# Designing a minibinder against a ferredoxin-like domain: a walk through the changes

The target is a bacterial DAHP synthase ferredoxin-like domain-containing protein, and the sequence below may be only one domain of it. DAHP synthase catalyzes the first step of the shikimate pathway, which leads to the aromatic amino acids.

The site poses a mixed chemical problem. Its strands offer a greasy surface of leucine, isoleucine and valine, which wants to be covered by nonpolar side chains. Around that surface lie lysines, an arginine, acidic residues and exposed backbone groups, which want charge partners or hydrogen bonds. A binder has to satisfy both.

Target sequence: MLIIMKKSADESAQVHIKEYLINRNFDIHQSTGANRVIIGVIGDTEKLEPADLEAMPGVLQVIRINKEE

Starting 89-residue minibinder: SLKKYAIMMEREFSKASKLIEEAKPEPSDDEEDALLAMSPEDIRNIAFDFLNQAKAAPPKHQAEIAMFGVALLRASIMLAERYLARLNQ

In silico complex, binder last:
């Protein structure tokens, strides 16, 4: 699962989404480009609802990686 | 290997990105697809940063982390191809 942060997202928004995921026993890996942050999520991501994550401050879009293909 | 596959995906992404830029799309924060709102340079740099992180990760996670980079490039190519197909209709 990939989480794309808004260009306007500050560090507070990034910490919030990371803590949400860590508290639910997911592993996270972040990559920061010039204008965007993308968070990779490892774990039982089928338990996560993309709409709930997209409602969090600073989250632009959630992309599922299709594991069943 | 995933590294070789990611390099192939980056080449395809570069081709698709050039075609989009030639059609002169106006990127916007209101884009329904966030990857179309990102610069091609950011997408490439982030994708390969995930591949680099995979090298330093525990073996049990290396493939999954590398797949973040590969999946990012693949999704970007698919969106670019869909956009270009709409222009030809």
């Amino acid at each position: 699962m990939l989480i794309i942060m808004k260009k306007s997202a500050d560090e507070s928004a990034q910490v919030h989404i990371k803590e949400y995921l860590i508290n639910r026993n997911f592993d996270i890996h972040q990559s920061t480009g010039a204008n965007r942050v993308i968070i990779g999520v490892i774990g039982d991501t089928e338990k996560l609802e993309p709409a709930d994550l997209e409602a969090m401050p600073g989250v632009l879009q959630v992309i599922r990686i299709n594991k069943e293909e | 290997s995933l590294k070789k596959y990611a390099i192939m995906m980056e080449r395809e992404f570069s081709k698709a990105s050039k075609l989009i830029e030639e059609a002169k799309p106006e990127p916007s924060d209101d884009e329904e697809d966030a990857l179309l709102a990102m610069s091609p340079e950011d997408i490439r740099n982030i994708a390969f940063d995930f591949l680099n992180q995979a090298k330093a990760a525990p073996p049990k996670h290396q493939a999954e982390i590398a797949m973040f980079g590969v999946a990012l490039l693949r999704a970007s190519i698919m969106l670019a191809e869909r956009y270009l197909a709409r222009l030809n209709q």

Everything here, structures and outcomes alike, is computed: a structure prediction model's score for the interface decides each verdict, and no assay was run. Whether any of these designs really binds is unknown.

In the starting model, helix 4 of the binder covered the greasy strands, with Phe68 reaching target Leu2, His29, Gly40, Val41, Ile42 and Ile65. Helix 3 supplied Phe50, Ile46 and the polar residues Asp42, Asp49 and Gln53. Helix 2 added Ala34 and Leu35, and helix 1 had no listed contact. Below, "the reference" is the best design so far. A mutant replaced it only if it was predicted to be better.

## 1. A71F

With A71F, predicted binding came out about equal to the reference, which stayed as it was. Position 71 is on helix 4, where the small Ala71 touched only target Ile65. Phe71 kept that contact and added Leu2 and Ile63. Elsewhere, Phe50 gained Gly40 and Leu72 gained Leu2, while Ile46 lost Ser31. The larger nonpolar surface suits these neighbors, but the contacts don't show why it brought no predicted gain.

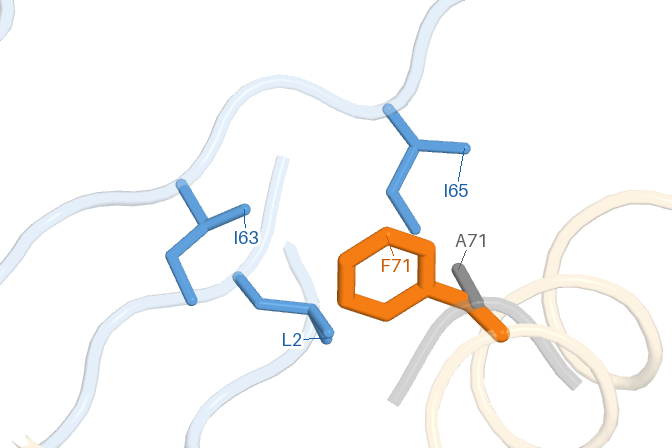
Close-up of A71F, with the old side chain in gray, the new one in orange and target residues Leu2, Ile63 and Ile65 in blue. Only one of the repeated predictions is pictured each time, with dashes for its possible hydrogen bonds; only those that persist from model to model count as bonds in the text.

## 2. D49N

With D49N, the predicted affinity of the binder for the target stayed where it was, and so did the reference. Asp49, on helix 3, hydrogen-bonded to target Ser31 and packed against it. The side chain of Asn49 bonded instead to the backbone of Thr32, and Phe50 picked up a contact with Leu2. One polar contact had replaced another, which may be why losing the negative charge cost nothing.

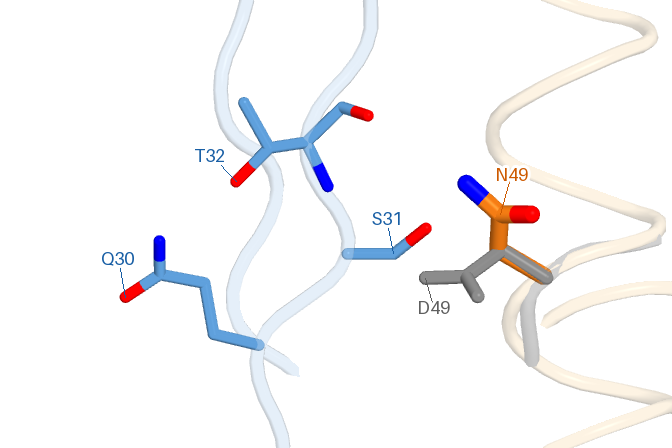
Close-up of D49N with target residues Gln30, Ser31 and Thr32.

## 3. K15E

Per the model, K15E probably did not alter affinity for the target, and the reference was kept. The change reversed a charge on helix 1, but neither Lys15 nor Glu15 made a steady contact with the target. With no partner in reach, the sign of the charge probably had little to act on.

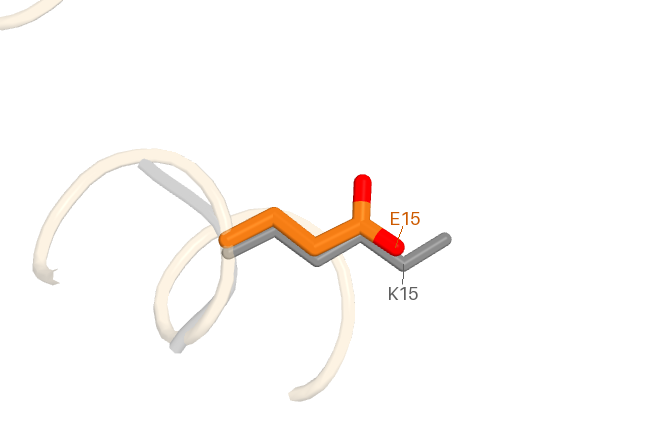
Close-up of K15E; no target residue is close enough to be drawn.

## 4. A37S

The A37S variant: no gain and no loss predicted, so the reference stood. Ala37, near the end of helix 2, only grazed target Arg36. Ser37 formed a hydrogen bond with it. Arg36 could probably bond to water anyway, so one extra hydrogen bond from a small side chain may have added little.

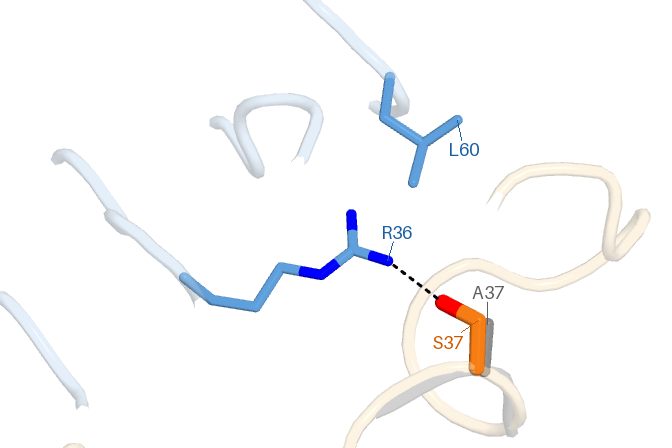
Close-up of A37S with target residues Arg36 and Leu60.

## 5. L72V

With L72V, binding was predicted to be about equal to the reference, which did not change. Leu72 sits on helix 4 and packed against target Ile38. Val72, slightly smaller but just as nonpolar, kept that contact, which may explain the result. Over on helix 2, Ala34 lost its packing on Ile4 and Leu60, and its backbone lost a hydrogen bond to Gln61. Those losses carried no visible predicted cost.

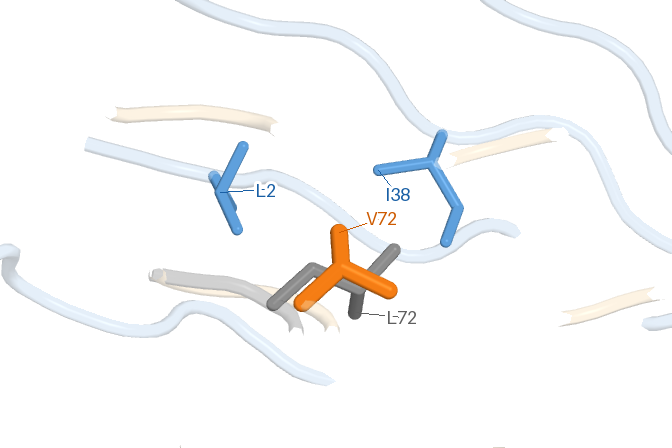
Close-up of L72V with target residues Leu2 and Ile38.

## 6. A34V + D42M + L72F

With A34V + D42M + L72F, the affinity was predicted to stay where it was, and none of the three changes was carried forward. On helix 2, Val34 gave up Ile4, Leu60 and Gln61 and packed on target Lys7 instead. On helix 3, the side chain of Asp42 had hydrogen-bonded to the backbone of Ala34 and Asn35. Met42 cannot replace those bonds with its nonpolar side chain, and it only packed on Ala34. On helix 4, Phe72 kept Ile38.

Phe50 gained Leu2, but Leu35 lost Ile63, Met38 lost Ile38 and Ile46 lost Ser31. The contacts alone don't explain the even result. Gains and losses may have offset each other, and the mutant can't separate them.

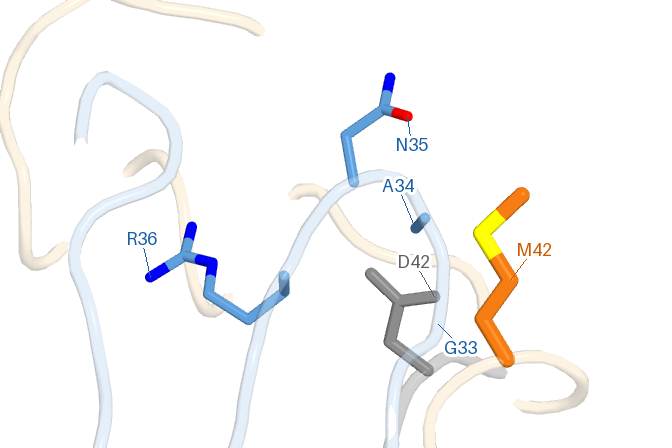
Close-up of D42M with target residues Gly33, Ala34, Asn35 and Arg36.

## 7. D49A + F50L + F68L

Per the model, D49A + F50L + F68L probably lowered affinity for the target, and by a large margin. The reference was kept. Before the changes, Phe50 on helix 3 packed on target His29, Gln30, Ser31 and Ile38, and Phe68 on helix 4 had its broad set of strand contacts. Asp49 held Ser31.

The model could not place this mutant with confidence, so there are no new contacts to trust. Losing two large aromatic side chains at once is a plausible cause, but the mutant doesn't show which of the three changes mattered most.

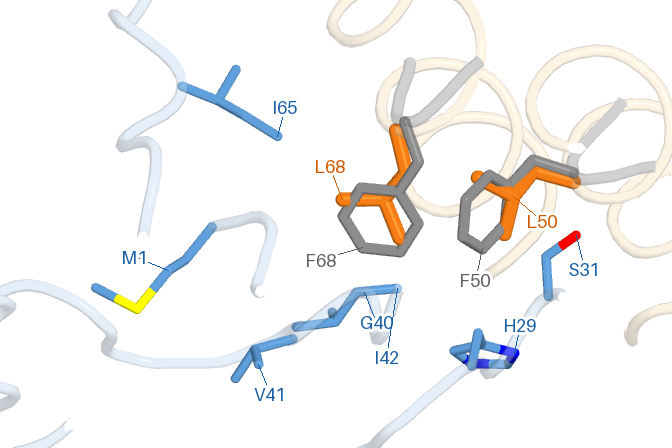
Close-up of F68L and F50L with target residues Met1, His29, Ser31, Gly40, Val41, Ile42 and Ile65.

## 8. A34F + I46L + D49Y

The A34F + I46L + D49Y variant: predicted to bring neither gain nor loss, leaving the reference in place. Phe34 kept Ile4 and the backbone hydrogen bond to Gln61, lost Leu60 and added Ile63. Leu46 kept Ile38 and gained Ala34, but lost Ser31, Gly33 and Arg36. Tyr49 packed on Ser31 and hydrogen-bonded to Thr32 and to the backbone of Gln30 and Thr32.

Binder Asp29 also reached target Lys6 and the backbone of Lys7 and Ser8. Against that, Leu35 lost Ile4 and Ile63, and Met38 lost Ile38. New polar contacts may have balanced lost nonpolar ones.

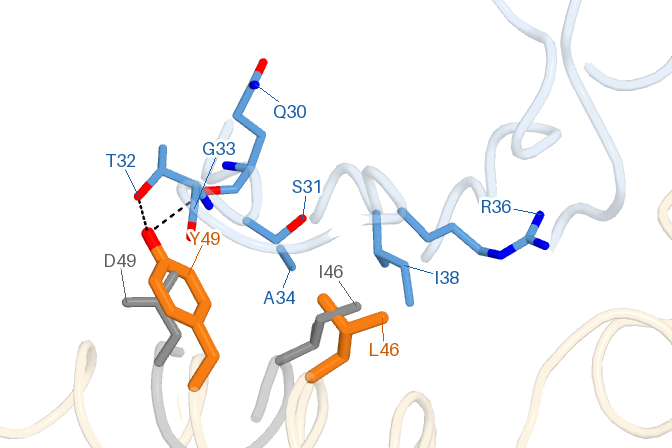
Close-up of I46L and D49Y with target residues Gln30, Ser31, Thr32, Gly33, Ala34, Arg36 and Ile38.

## 9. E32D

With E32D, predicted binding came out about equal to the reference, which remained. Glu32 on helix 2 had no steady contact with the target, and Asp32 merely brushed Gln61. The change kept the negative charge and shortened the side chain by one carbon, so little was likely to change.

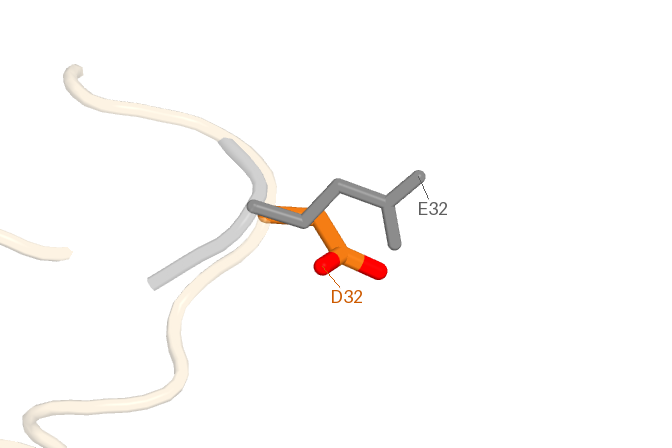
Close-up of E32D; no target residue is close enough to be drawn.

## 10. D49N + H61R + R74K

With D49N + H61R + R74K, the predicted affinity stayed where it was, and the reference was unchanged. On helix 4, Arg61 kept the packing of His61 on target Ile42 and added a salt bridge with Asp27. Lys74 grazed Glu68 where Arg74 had grazed Glu69.

Asn49 now only skimmed Ser31 and Thr32, without the hydrogen bond Asp49 had made. Phe50 gained Leu2 and Ile65 lost Ile42. The new salt bridge may have been offset by these losses, though the mutant can't prove it.

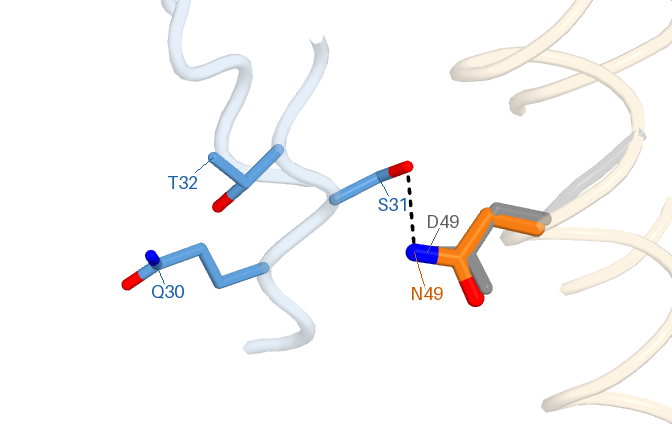
Close-up of D49N with target residues Gln30, Ser31 and Thr32.

## 11. I46R

Per the model, I46R probably did not alter affinity for the target, so the reference was kept. Ile46 on helix 3 packed on Ser31, Gly33, Arg36 and Ile38. Arg46 kept Ser31, Gly33 and Ile38, and its side chain hydrogen-bonded to Ser31 and to the backbone of Ser31 and Arg36.

Phe50 and Leu72 gained Leu2, and Ala75 gained Ile63. Ala34 lost Ile4 and Gln61, and Met38 lost Arg36. Arginine's long side chain can both pack and hydrogen-bond, which may be why it was tolerated here.

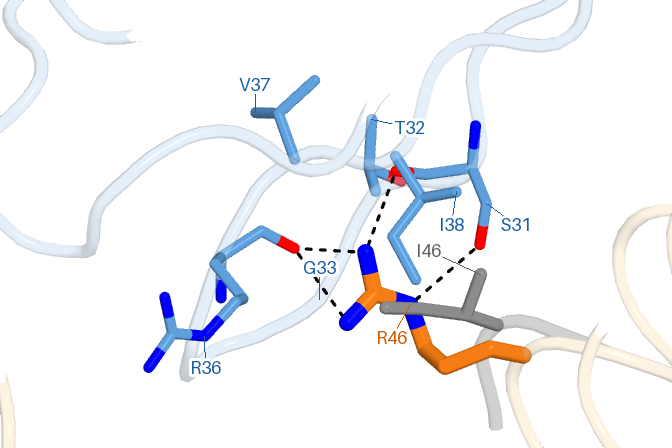
Close-up of I46R with target residues Ser31, Thr32, Gly33, Arg36, Val37 and Ile38.

## 12. D33L + H61K + F68I

The D33L + H61K + F68I variant: dropped, with plainly worse binding predicted than for the reference. Ile68 kept His29, Gly40 and Ile42 but lost Leu2, Val41 and Ile65. Lys61 lost the contact with Ile42, and Leu33 only grazed Gln61, as Asp33 had.

Asp42 also lost Gly33 and its hydrogen bonds to the backbone of Ala34 and Asn35. Glu64 ended up close to target Asp27, a pairing of like charges, while Leu72 gained Leu2. The smaller, non-aromatic residue at 68 may have contributed, but the blame can't be assigned from this mutant.

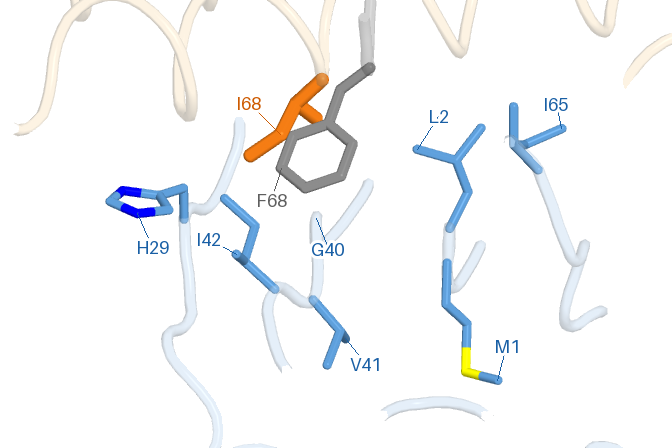
Close-up of F68I with target residues Met1, Leu2, His29, Gly40, Val41, Ile42 and Ile65.

## 13. F68T

With F68T, binding was predicted to be plainly weaker than for the reference, which stayed. This was a single change. Phe68 had packed broadly over the strands, while Thr68 only brushed Leu2, Gly40 and Ile42. His61 lost Ile42 as well, and a new Leu72 contact with Leu2 did not make up for it. Threonine is probably too small and too polar to cover this greasy surface.

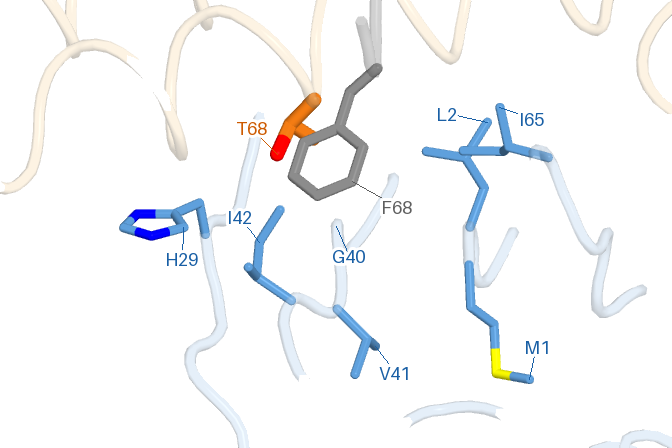
Close-up of F68T with target residues Met1, Leu2, His29, Gly40, Val41, Ile42 and Ile65.

## 14. I46V + E64L + F68R

With I46V + E64L + F68R, the predicted affinity fell plainly, and the reference was retained. Arg68 kept only Leu2 from the packing of Phe68, though its side chain hydrogen-bonded to the backbone of Val41. Val46 kept Ser31 and Ile38 but lost Gly33 and Arg36. Leu64 still packed on Ile42.

Leu72 gained Leu2, Ala34 lost Gln61, and Asp42 lost its bond to the backbone of Asn35. A charged group amid nonpolar strands is a likely liability, but three changes came together.

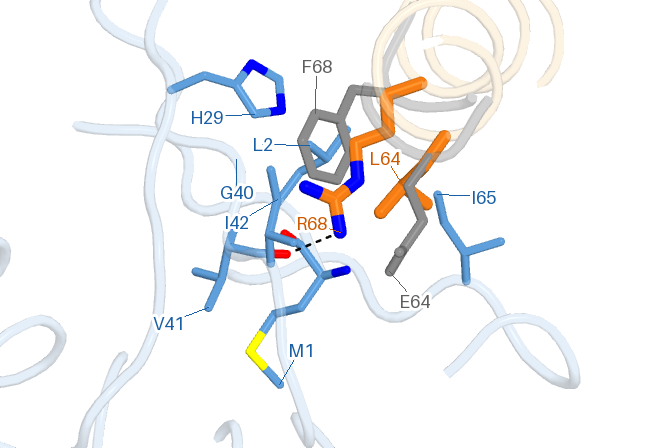
Close-up of F68R and E64L with target residues Met1, Leu2, His29, Gly40, Val41, Ile42 and Ile65.

## 15. R11K

Per the model, R11K probably did not alter affinity for the target, and the reference stood. Position 11 is on helix 1, and neither Arg11 nor Lys11 held a steady contact. The positive charge was also preserved, so an even result fits.

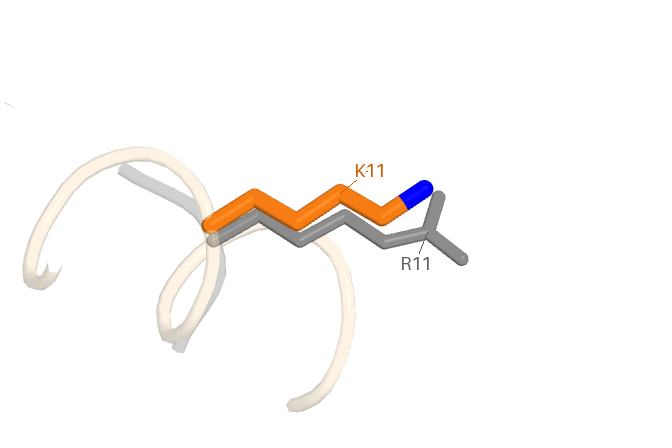
Close-up of R11K; no target residue is close enough to be drawn.

## 16. A6K + H61R + L72F

The A6K + H61R + L72F variant: a keeper, with better binding predicted. It became the new reference, carrying all three changes. Phe72 kept Ile38 and added Ile4. Arg61 kept Ile42 and formed a salt bridge with target Asp27. Lys6, on helix 1, had no steady contact, nor had Ala6.

On helix 2, binder Glu31 now packed on target Lys6, and its side chain hydrogen-bonded to the backbone of Lys7 and Ser8. Ala34 lost Ile4, Leu60 and its backbone bond to Gln61. Added aromatic surface and better charge pairing may both have helped, but the credit can't be divided.

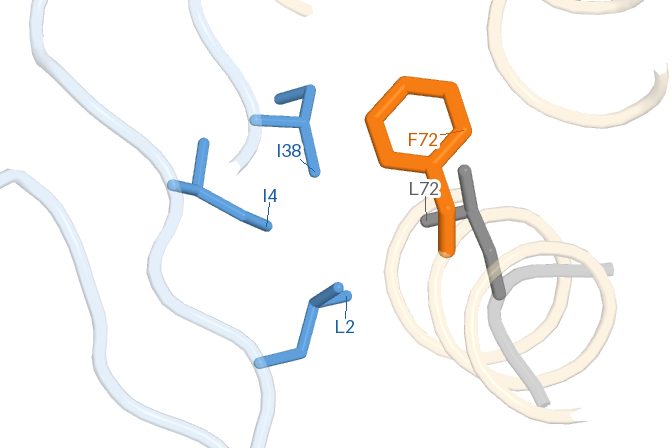
Close-up of L72F with target residues Leu2, Ile4 and Ile38.

## 17. M38E

With M38E, predicted binding came out stronger than for the reference, so Glu38 was carried forward. Position 38 lies in the loop after helix 2, where Met38 packed on target Arg36. Glu38 formed a salt bridge with Arg36 and packed on Asn35. Glu31 lost its own salt bridge with Arg36. An acidic side chain probably suits this positively charged neighbor better than a neutral one.

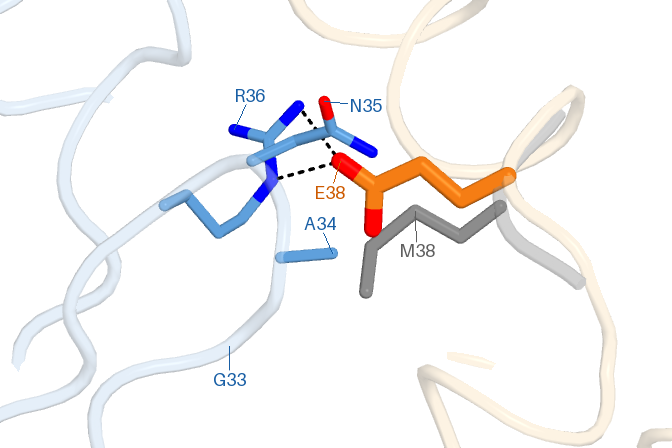
Close-up of M38E with target residues Gly33, Ala34, Asn35 and Arg36.

## 18. A75Y

With A75Y, the predicted affinity rose, and the mutant became the reference. Ala75, near the end of helix 4, only grazed Ile4 and Ile63. Tyr75 packed on both and on Gln61. Glu31 gained packing on Lys7, a salt bridge with Arg36 and a hydrogen bond from its backbone to Arg36. The large aromatic ring probably covered nonpolar surface that alanine was too small to reach.

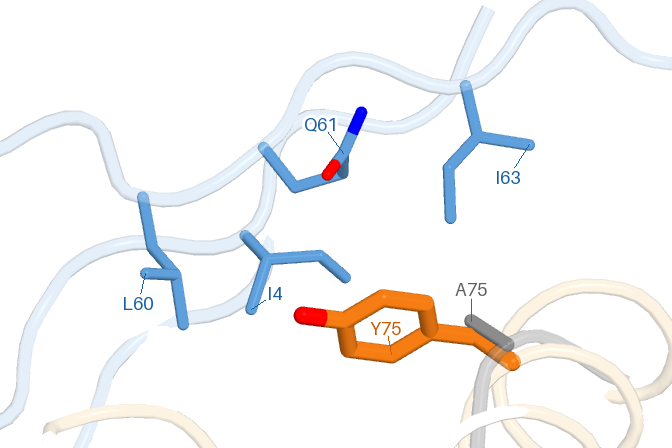
Close-up of A75Y with target residues Ile4, Leu60, Gln61 and Ile63.

## The best design

The best design overall was this last mutant, which carries A6K + H61R + L72F + M38E + A75Y. It was predicted to be far better than the starting design, with a confidently modelled interface. The Arg61 salt bridge with Asp27 no longer appeared in its final model, although Arg61 still packed on Ile42.

Final sequence: SLKKYKIMMEREFSKASKLIEEAKPEPSDDEEDALLAESPEDIRNIAFDFLNQAKAAPPKRQAEIAMFGVAFLRYSIMLAERYLARLNQ

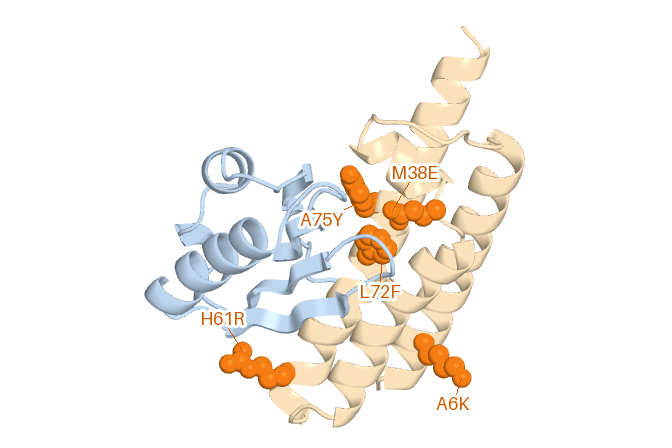
The whole final complex, with the target in pale blue, the binder in pale orange and the side chains that differ from the start as orange spheres.

## What this target wants from a binder

The predictions favor a large aromatic residue at position 68, over Leu2, His29, Gly40, Val41, Ile42 and Ile65. Threonine alone was predicted to be worse there, and the mutants with leucine, isoleucine or arginine also fell, though alongside other changes. Phe50 is best kept too, but with less certainty, since it was only changed together with Phe68 and Asp49.

At the far end of helix 4, the predictions favor Tyr75 over Ile4, Gln61 and Ile63. Phe72 adds contact with Ile4 and Ile38, but its own effect is unproven: it appeared in one even mutant and one improved one, and valine did as well as leucine. Extra bulk is not a rule either, since A71F gained contacts without a predicted benefit.

Around the charged rim, an acid at position 38 is favored opposite Arg36. Glu31 is worth keeping near Lys6, Lys7, Ser8 and Arg36, although it was never tested by a change of its own. Arg61 can pack on Ile42 and may pair with Asp27, but its separate value is unknown.

Positions 46 and 49 look more forgiving: I46R and D49N were each predicted to be neutral. The changes tried at 11 and 15, which lacked steady contacts, made no difference either. What to avoid most is putting a small or polar residue where Phe68 covers the strands. A new hydrogen bond, by itself, is no promise of a better predicted binder.